Editing a nanobody against a bacterial integron gene cassette protein

Target, an integron gene cassette protein or possibly one domain of it: MKFQNQPSVCFGIKESKGEFDGKAFSSTTFYLPADMAGNQSGRAIGVVTTPHKFGDASEFAKWAHLEKSFPVGGVPVLCDFDVVAGRDANGKDQAKLMLVGIRPAPANKG

Starting binder, a nanobody: QVQLVESGGGLVQAGASLRLSCAASGSISGYTNFVIGWYRQAPGKQRELVAAIWSGNDEANYADSVKGRFTISRDRAKNMVYLQMNSLKPEDTAVYYCNFANPGSPPSKDSWGQGTQVTVSS

Co-folded model of the target and the binder:
Amino acid sequence: MKFQNQPSVCFGIKESKGEFDGKAFSSTTFYLPADMAGNQSGRAIGVVTTPHKFGDASEFAKWAHLEKSFPVGGVPVLCDFDVVAGRDANGKDQAKLMLVGIRPAPANKG
Amino acid sequence: QVQLVESGGGLVQAGASLRLSCAASGSISGYTNFVIGWYRQAPGKQRELVAAIWSGNDEANYADSVKGRFTISRDRAKNMVYLQMNSLKPEDTAVYYCNFANPGSPPSKDSWGQGTQVTVSS
Repeated sequence: MKFQNQPSVCFGIKESKGEFDGKAFSSTTFYLPADMAGNQSGRAIGVVTTPHKFGDASEFAKWAHLEKSFPVGGVPVLCDFDVVAGRDANGKDQAKLMLVGIRPAPANKG
Repeated sequence: QVQLVESGGGLVQAGASLRLSCAASGSISGYTNFVIGWYRQAPGKQRELVAAIWSGNDEANYADSVKGRFTISRDRAKNMVYLQMNSLKPEDTAVYYCNFANPGSPPSKDSWGQGTQVTVSS
């Protein structure tokens, strides 16, 4: 079940390319806003991010021209997500929100 | 920890309507990258997503098996999510659950409630 063109902000990207245990790997990781892990013992202020893989390492180069924007409030993006029902490593049911597309959004006034 | 309470299930005849409710605790509405969904599980089957609503813009999506019959909606002031189920069929018989999914993936801790049983007799 897909949700396309969802507005977000990307705070960073990381290329990962190499070989491990005789197998090549190639990916680009996008750092998107996430919920701060909450307990009942205090308050939280700010933004944290979680990693989301999309595409191979060549995806990184498509974003390189925006490098200077990432430290200055991040890069506005449009995301495509796929929502799936699955199972965790313990066989329990879980809902997953998977990144299946990402691109720069046009800058616009709020 | 997010707490979810489903209600509104029951035993109905084919062609009837029911409205399910999901009461959510917490304040996860400040994030733009999560979905609130209704899932169902029939005996001996995997839990399947039937309807979902995007937290930012309330965009709704449906599984093909329920399109045109089910409507998901949200009351942001009450922190409630609803599933209006019309033209119910025996194949809709299941335990219905609501859940939140976010980009960070849920931790291994289960955020599922006990669900609400919907039984549709022919």

The site is mostly strands. In the starting design, the binder covers the target's hydrophobic Met1, Phe3, Phe81, Val83 and Leu97, and also reaches its polar Gln6, Asp93 and, in a loop, Asp35. Numbering is sequential along each chain and follows no antibody scheme.

All structures here are computer models, and every effect on binding is predicted from them rather than measured. Each mutant is made from and compared with the current lead, initially the starting design.

Mutant 1 combines W54L and N61M in CDR2. Trp54 lies against the target's Phe3, Gln6, Phe81 and Leu97 and hydrogen-bonds to Gln6. Asn61 touches target Met1 and Phe3 and bonds to the Lys2 backbone. Is this mutant a stronger binder than the current lead?

Result: No, it is predicted to be weaker, and its placement is uncertain. Losing a broad ring and both polar side chains probably removes anchors, though the edits cannot be judged separately.

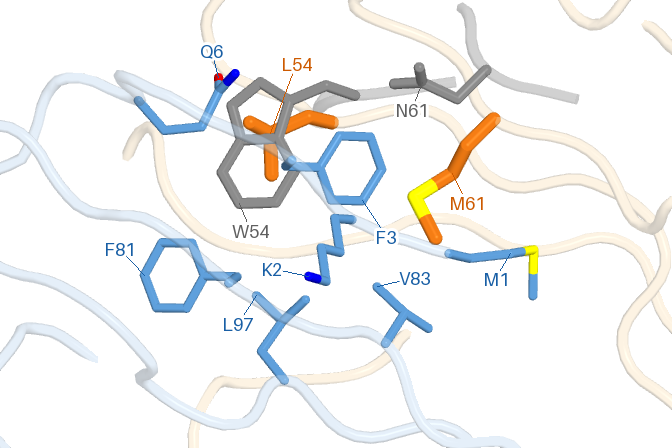
W54L and N61M near target Lys2, Phe3 and Gln6, with old side chains gray, new ones orange and target residues blue. Here and below, any dashes link polar atoms that lie close in one sampled model; some don't hold up in repeat predictions, and the text doesn't count them.

Mutant 2 carries Y31M in CDR1 and A101L in CDR3. Tyr31 rests on target Asp35, while Ala101 grazes target Ala95 and Leu97. Does the pair improve the fit?

Result: No, predicted binding is about unchanged. Met31 still rests on Asp35, Leu101 meets Ala95, and binder Asn33 gains target Pro33. The tyrosine ring seems dispensable here.

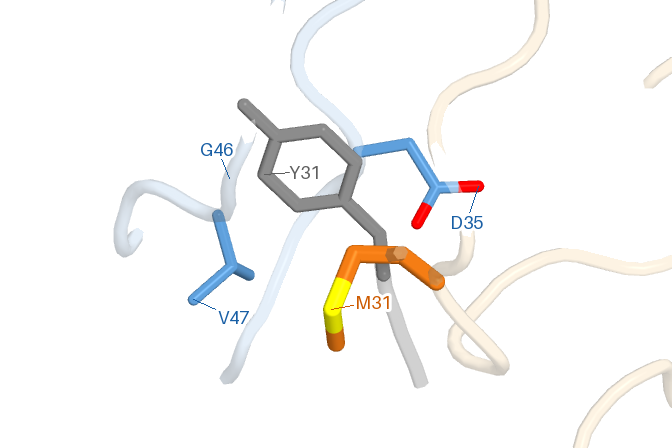
Y31M near target Asp35, with the old binder overlaid on the new pose.

Mutant 3 has only N61D, replacing the amide that bonds to the target's Lys2 backbone. Is this harmful or helpful?

Result: Harmful, by prediction, and no reliable pose emerges. Aspartate has nearly the same shape but cannot donate a hydrogen bond, and its charge may sit poorly beside target Met1 and Phe3.

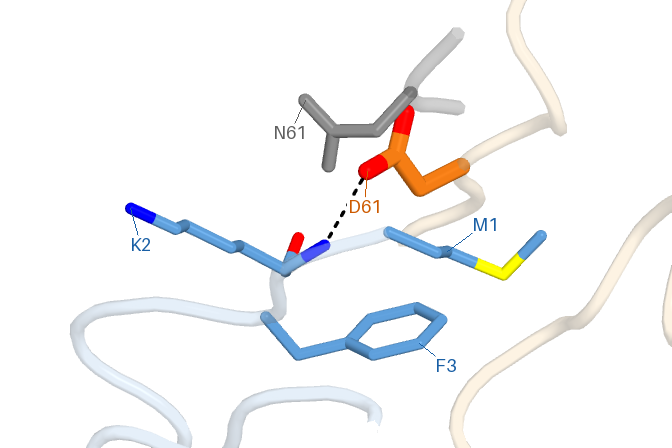
N61D beside target Met1, Lys2 and Phe3.

Mutant 4 joins Y31G with N99T and P103V in CDR3. Tyr31 contacts target Asp35, Asn99 skims target Ala95, and Pro103 sits on target Phe81 and Leu97. True or false: these edits cost binding.

Result: False; predicted binding is retained. Gly31 bonds to Asp35 through its backbone, Thr99 stays marginal, and Val103 adds target His52 to proline's partners. Small gains and losses may cancel.

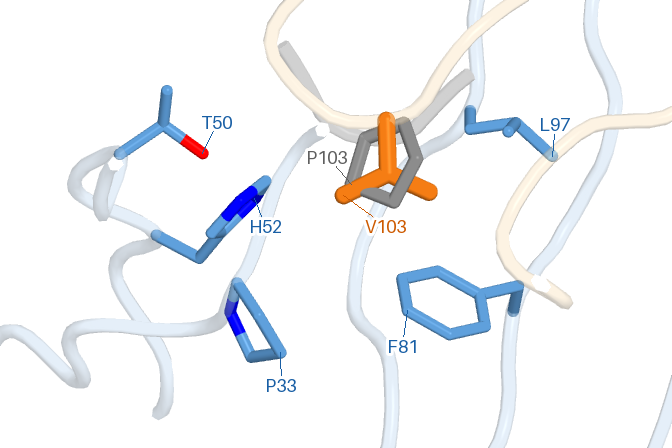
P103V among target His52, Phe81 and Leu97.

Mutant 5 pairs E59Q in CDR2 with G104Q in CDR3. Glu59 touches target Phe3 and hydrogen-bonds to Gln6, while Gly104 brushes target Thr50 and His52. Would this be a poorer binder?

Result: No, it is modelled as about equally good. Gln59 keeps both contacts, suggesting that the charge is optional. Gln104 reaches target Ala34 and bonds to Asp35, without evident benefit.

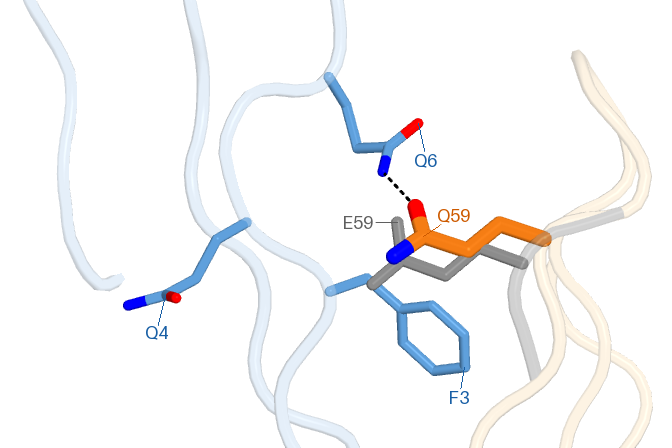
E59Q beside target Phe3, Gln4 and Gln6.

Mutant 6 makes N57R in CDR2, where Asn57 hydrogen-bonds to target Gln6. Does it bind more strongly than the current lead?

Result: Yes, it is predicted to be stronger, and it becomes the current lead. Arg57 gives up the bond and only grazes target Asn5 and Pro7, so the contacts do not explain the gain.

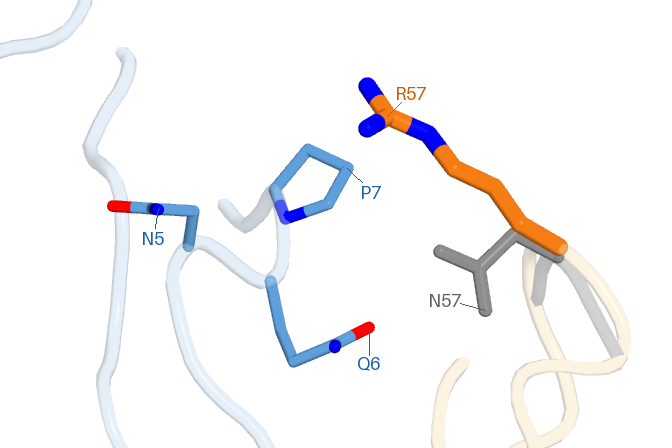
N57R near target Asn5, Gln6 and Pro7.

Mutant 7 combines G30H in CDR1 with N61I. Gly30 lightly touches target Asp35, and Asn61 holds the target's Lys2 backbone. Does complementarity improve?

Result: No, predicted binding worsens. His30 remains peripheral. Ile61 contacts target Met1, Lys2, Phe3 and Val83 but cannot make asparagine's hydrogen bond, and binder Val35 loses Val83. Extra packing may be a poor substitute for that bond.

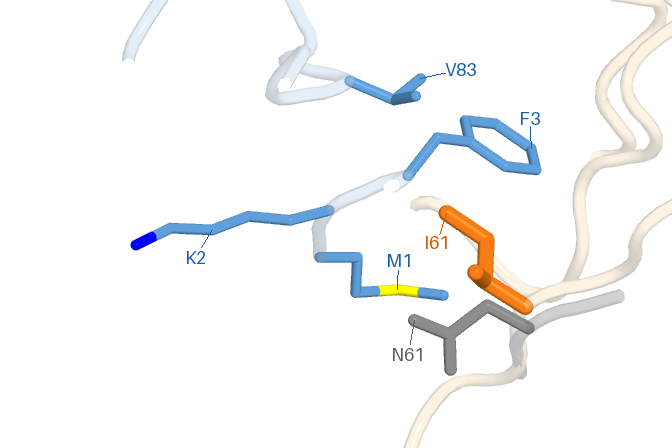
N61I among target Met1, Lys2, Phe3 and Val83.

Mutant 8 carries A52N and I53L in CDR2, plus N102E in CDR3. Ala52 rests on target Phe3, which Ile53 grazes, and Asn102 skims target Asp35 and Leu97. Is the set harmful or helpful?

Result: Very harmful in the prediction, with no dependable pose. A polar amide against Phe3 and an acid near Asp35 are both plausible causes.

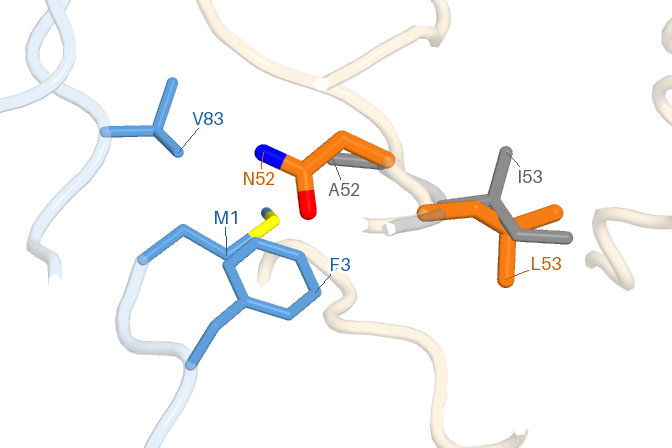
A52N and I53L near target Met1, Phe3 and Val83, overlaid on the earlier pose.

Mutant 9 brings together A52G, A101V and P103L. Ala52 contacts target Phe3, Ala101 brushes target Ala95 and Leu97, and Pro103 lies on target Phe81 and Leu97. True or false: the binder loses some binding.

Result: False; it gains predicted binding, and all three edits enter the current lead. Gly52 makes little contact, but Val101 packs against target Val83, Ala95 and Leu97. Leu103 keeps proline's partners, adds target His52 and forms a backbone-to-backbone bond with Asp35, which binder Thr32 now also bonds. Fuller hydrophobic packing and the backbone NH that proline lacks may both help.

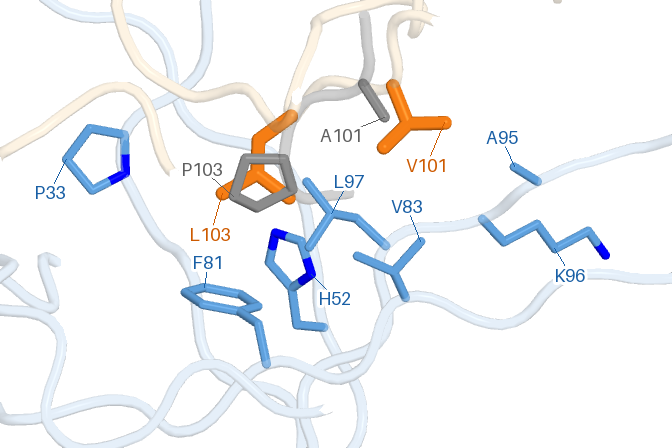
A101V and P103L against target His52, Phe81, Val83, Ala95 and Leu97.

Mutant 10 has G52L, V101L and, in CDR3, D110V. Gly52 skims target Met1 and Phe3, and Val101 covers target Val83, Ala95 and Leu97. Asp110 touches target Gln94 and bonds to the Ala95 backbone. Would these edits make a poorer binder?

Result: No, it is predicted to be about as good. Leu52 fits against Met1, Phe3 and Val83, Leu101 trades Val83 for target Lys96, and Val110 loses steady contact. New packing may offset the lost bond.

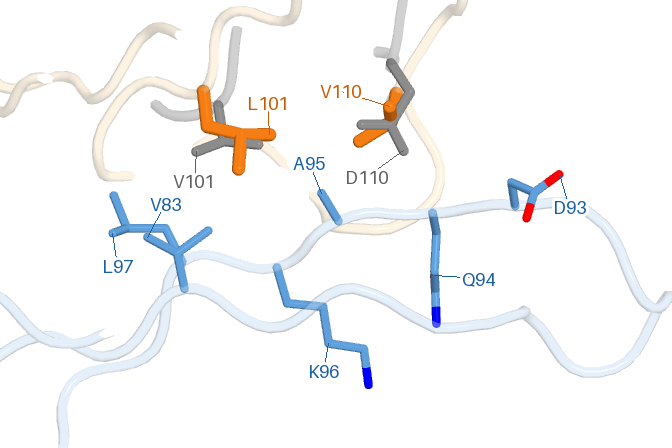
V101L and D110V along target Gln94, Ala95, Lys96 and Leu97.

Mutant 11 pairs N33T in CDR1 with R57D. Asn33 grazes target Pro33, Asp35 and Leu97, while Arg57 now rests on target Pro7. Is it stronger than the current lead?

Result: Yes, stronger by prediction, and both edits are carried forward. Thr33 remains marginal. Asp57 bonds to target Gln6, and binder Glu59 gains Phe3 packing and a bond to the target's Gln4 backbone. This polar network may contribute, but it cannot be the whole explanation, since Asn57 also bonded to Gln6 and was bettered by arginine.

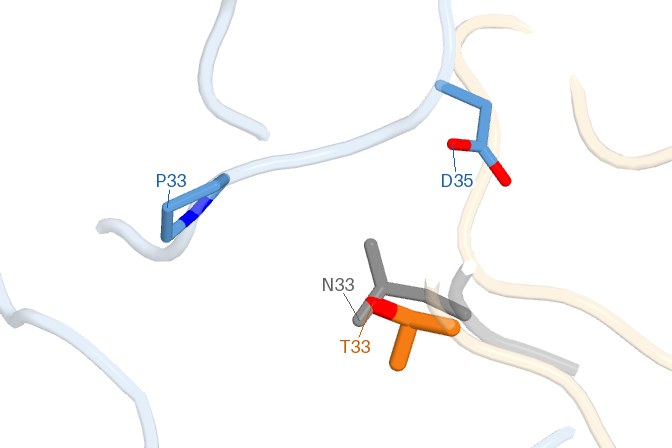
N33T near target Pro33 and Asp35.

Mutant 12 combines G52A with S105T in CDR3. Gly52 sits lightly by target Met1 and Phe3, and Ser105 shares a backbone-to-backbone bond with target Asp35. Does the fit improve?

Result: No, modelled binding worsens. Ala52 contacts Phe3, but Thr105 loses the Asp35 bond, and binder Asp57, Glu59 and Asn102 each lose a bond too. Threonine's branching may disturb the loop, although either edit could be responsible.

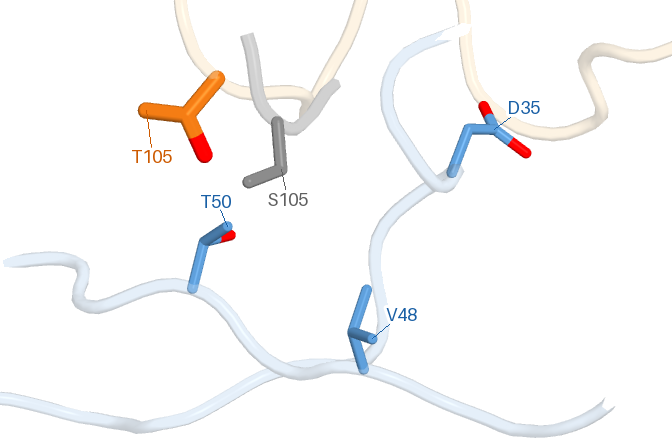
S105T near target Asp35, Val48 and Thr50.

Mutant 13 makes only Y31D, replacing the ring that lies on target Asp35. Is it harmful or helpful?

Result: Strongly harmful, according to the model. Asp31 has no steady contact, the pose shifts, and binder Thr32 and Asn102 lose bonds to Asp35. Since methionine and glycine were tolerated in earlier combinations, repulsion between acids is likelier than a need for the ring.

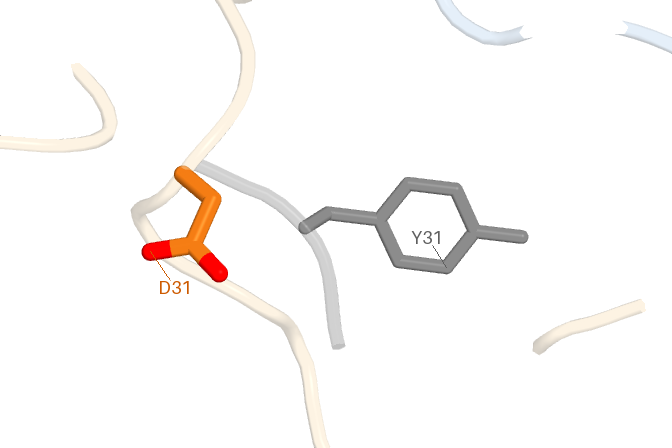
Y31D with the old binder overlaid on the new pose and no target residue near enough to draw.

Mutant 14 makes only G52K, where glycine just reaches target Met1 and Phe3. True or false: this costs binding.

Result: True, much predicted binding is lost. Lys52 packs on both, bonds to the Met1 backbone and forms a salt bridge with target Asp82. However, binder Leu49 loses target Val83, and Asp57 and Glu59 lose bonds to target Gln6 and Gln4, respectively. Leucine was tolerated here in combination, so charge seems a likelier problem than bulk alone.

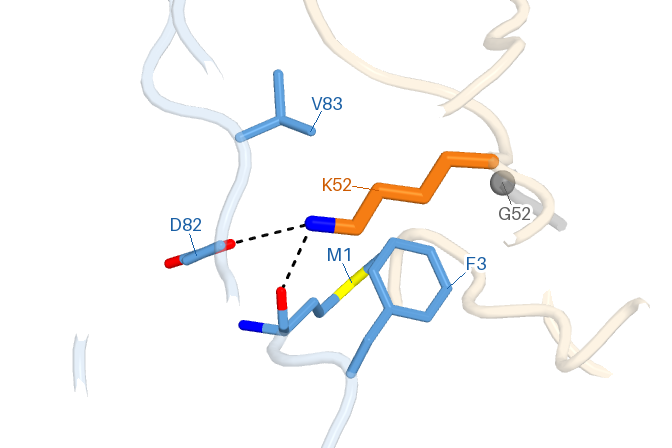
G52K among target Met1, Phe3, Asp82 and Val83.

Mutant 15 has K109T in CDR3, where Lys109 brushes target Asp88, Asn90 and Gln94. Would it be a poorer binder?

Result: No, predicted binding holds about level. Thr109 makes no steady contact, and a few nearby contacts change. The lysine probably contributes little.

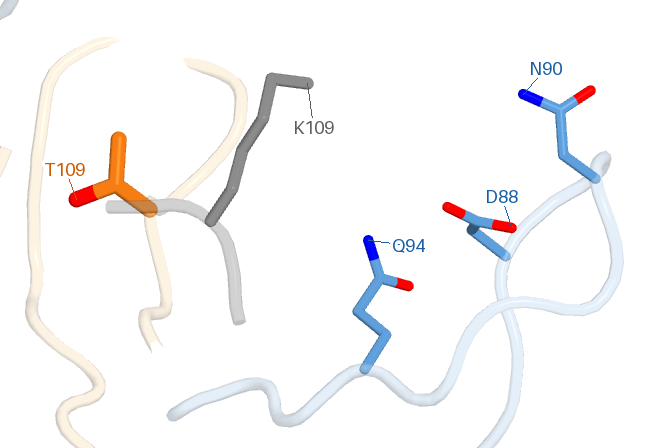
K109T near target Asp88, Asn90 and Gln94.

Mutant 16 joins G30N, G52S and N61F. Gly30's backbone now bonds to target Asn39, Gly52 skims target Met1 and Phe3, and Asn61 bonds to the target's Lys2 backbone. Is it stronger than the current lead?

Result: No, it is predicted to be far weaker, with no trustworthy pose. Phenylalanine cannot make the Lys2 bond and may crowd that strand, though the other edits could share the blame.

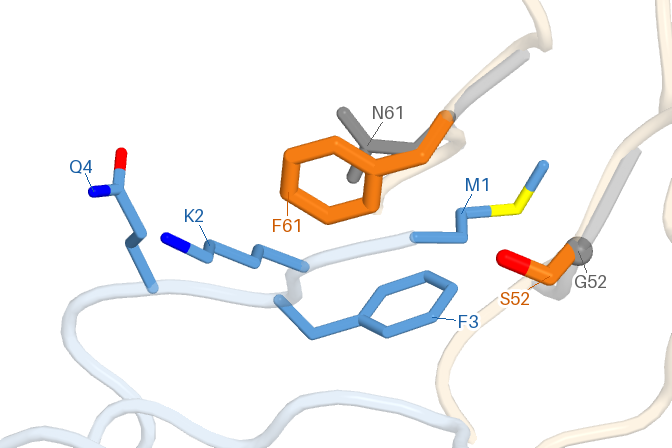
G52S and N61F near target Met1, Lys2 and Phe3, overlaid on the earlier pose.

Mutant 17 carries S27V in CDR1, E59K and K109G. Ser27 grazes target Gln40, and Lys109 lies near target Asp88, Asn90 and Gln94. Glu59 touches target Phe3 and bonds to Gln6 and the Gln4 backbone. Does complementarity improve?

Result: No, computed binding worsens. Val27 loses contact, while Gly109 gains a backbone bond to target Ala95. Lys59 keeps neither of glutamate's bonds, and binder Asp57 loses Gln6. Unlike glutamate or glutamine, lysine's side chain cannot accept hydrogen bonds, which may explain the decline.

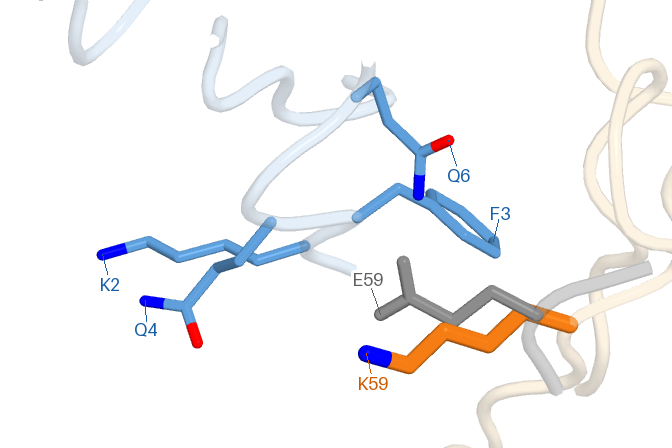
E59K beside target Phe3, Gln4 and Gln6.

Mutant 18 combines S27D with S105K and P106L in CDR3. Ser27 skims target Gln40, Ser105 bonds through its backbone to target Asp35, and Pro106 rests on target Ala37. Is the set harmful or helpful?

Result: Harmful, the model suggests. Asp27 only brushes target Gly38, Lys105 and Leu106 lose steady contact, and binder Asn102 loses its Asp35 bond. The edits may undo the loop shape that fits here.

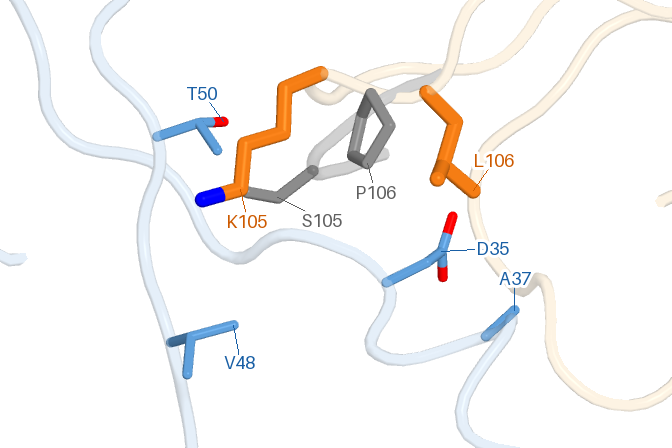
S105K and P106L near target Asp35, Ala37 and Thr50.

The best design overall is mutant 11, which differs from the start by N33T, A52G, N57D, A101V and P103L. It is predicted to bind far better than the start, with moderate confidence in the modelled interface.

Final binder: QVQLVESGGGLVQAGASLRLSCAASGSISGYTTFVIGWYRQAPGKQRELVAGIWSGDDEANYADSVKGRFTISRDRAKNMVYLQMNSLKPEDTAVYYCNFVNLGSPPSKDSWGQGTQVTVSS

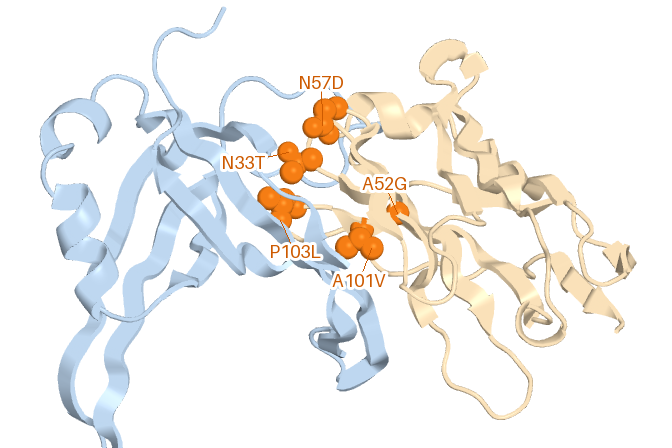
The final complex, with the target pale blue, the binder pale orange and changed side chains as orange spheres.

The predictions favor hydrophobic cover for the target's Phe3, Phe81, Val83 and Leu97, supplied by binder Val35, Leu49, Trp54, Val101 and Leu103. Around it they favor precise polar contacts: binder Asn61 at the target's Lys2 backbone, and hydrogen-bond acceptors at binder positions 57 and 59 near target Gln6, although arginine also does well at 57. Target Asp35 is best served by binder Thr32, Asn102 and the backbones of Leu103 and Ser105.

Binder position 52 suits glycine and appears to tolerate leucine, while position 109 seems forgiving. The clearest things to avoid in the binder are aspartate at 31 or 61 and lysine at 52. On evidence from combined edits, the predictions also disfavor other replacements of Asn61, polar residues at 52, lysine at 59, and changes to Trp54, Ser105 or Pro106.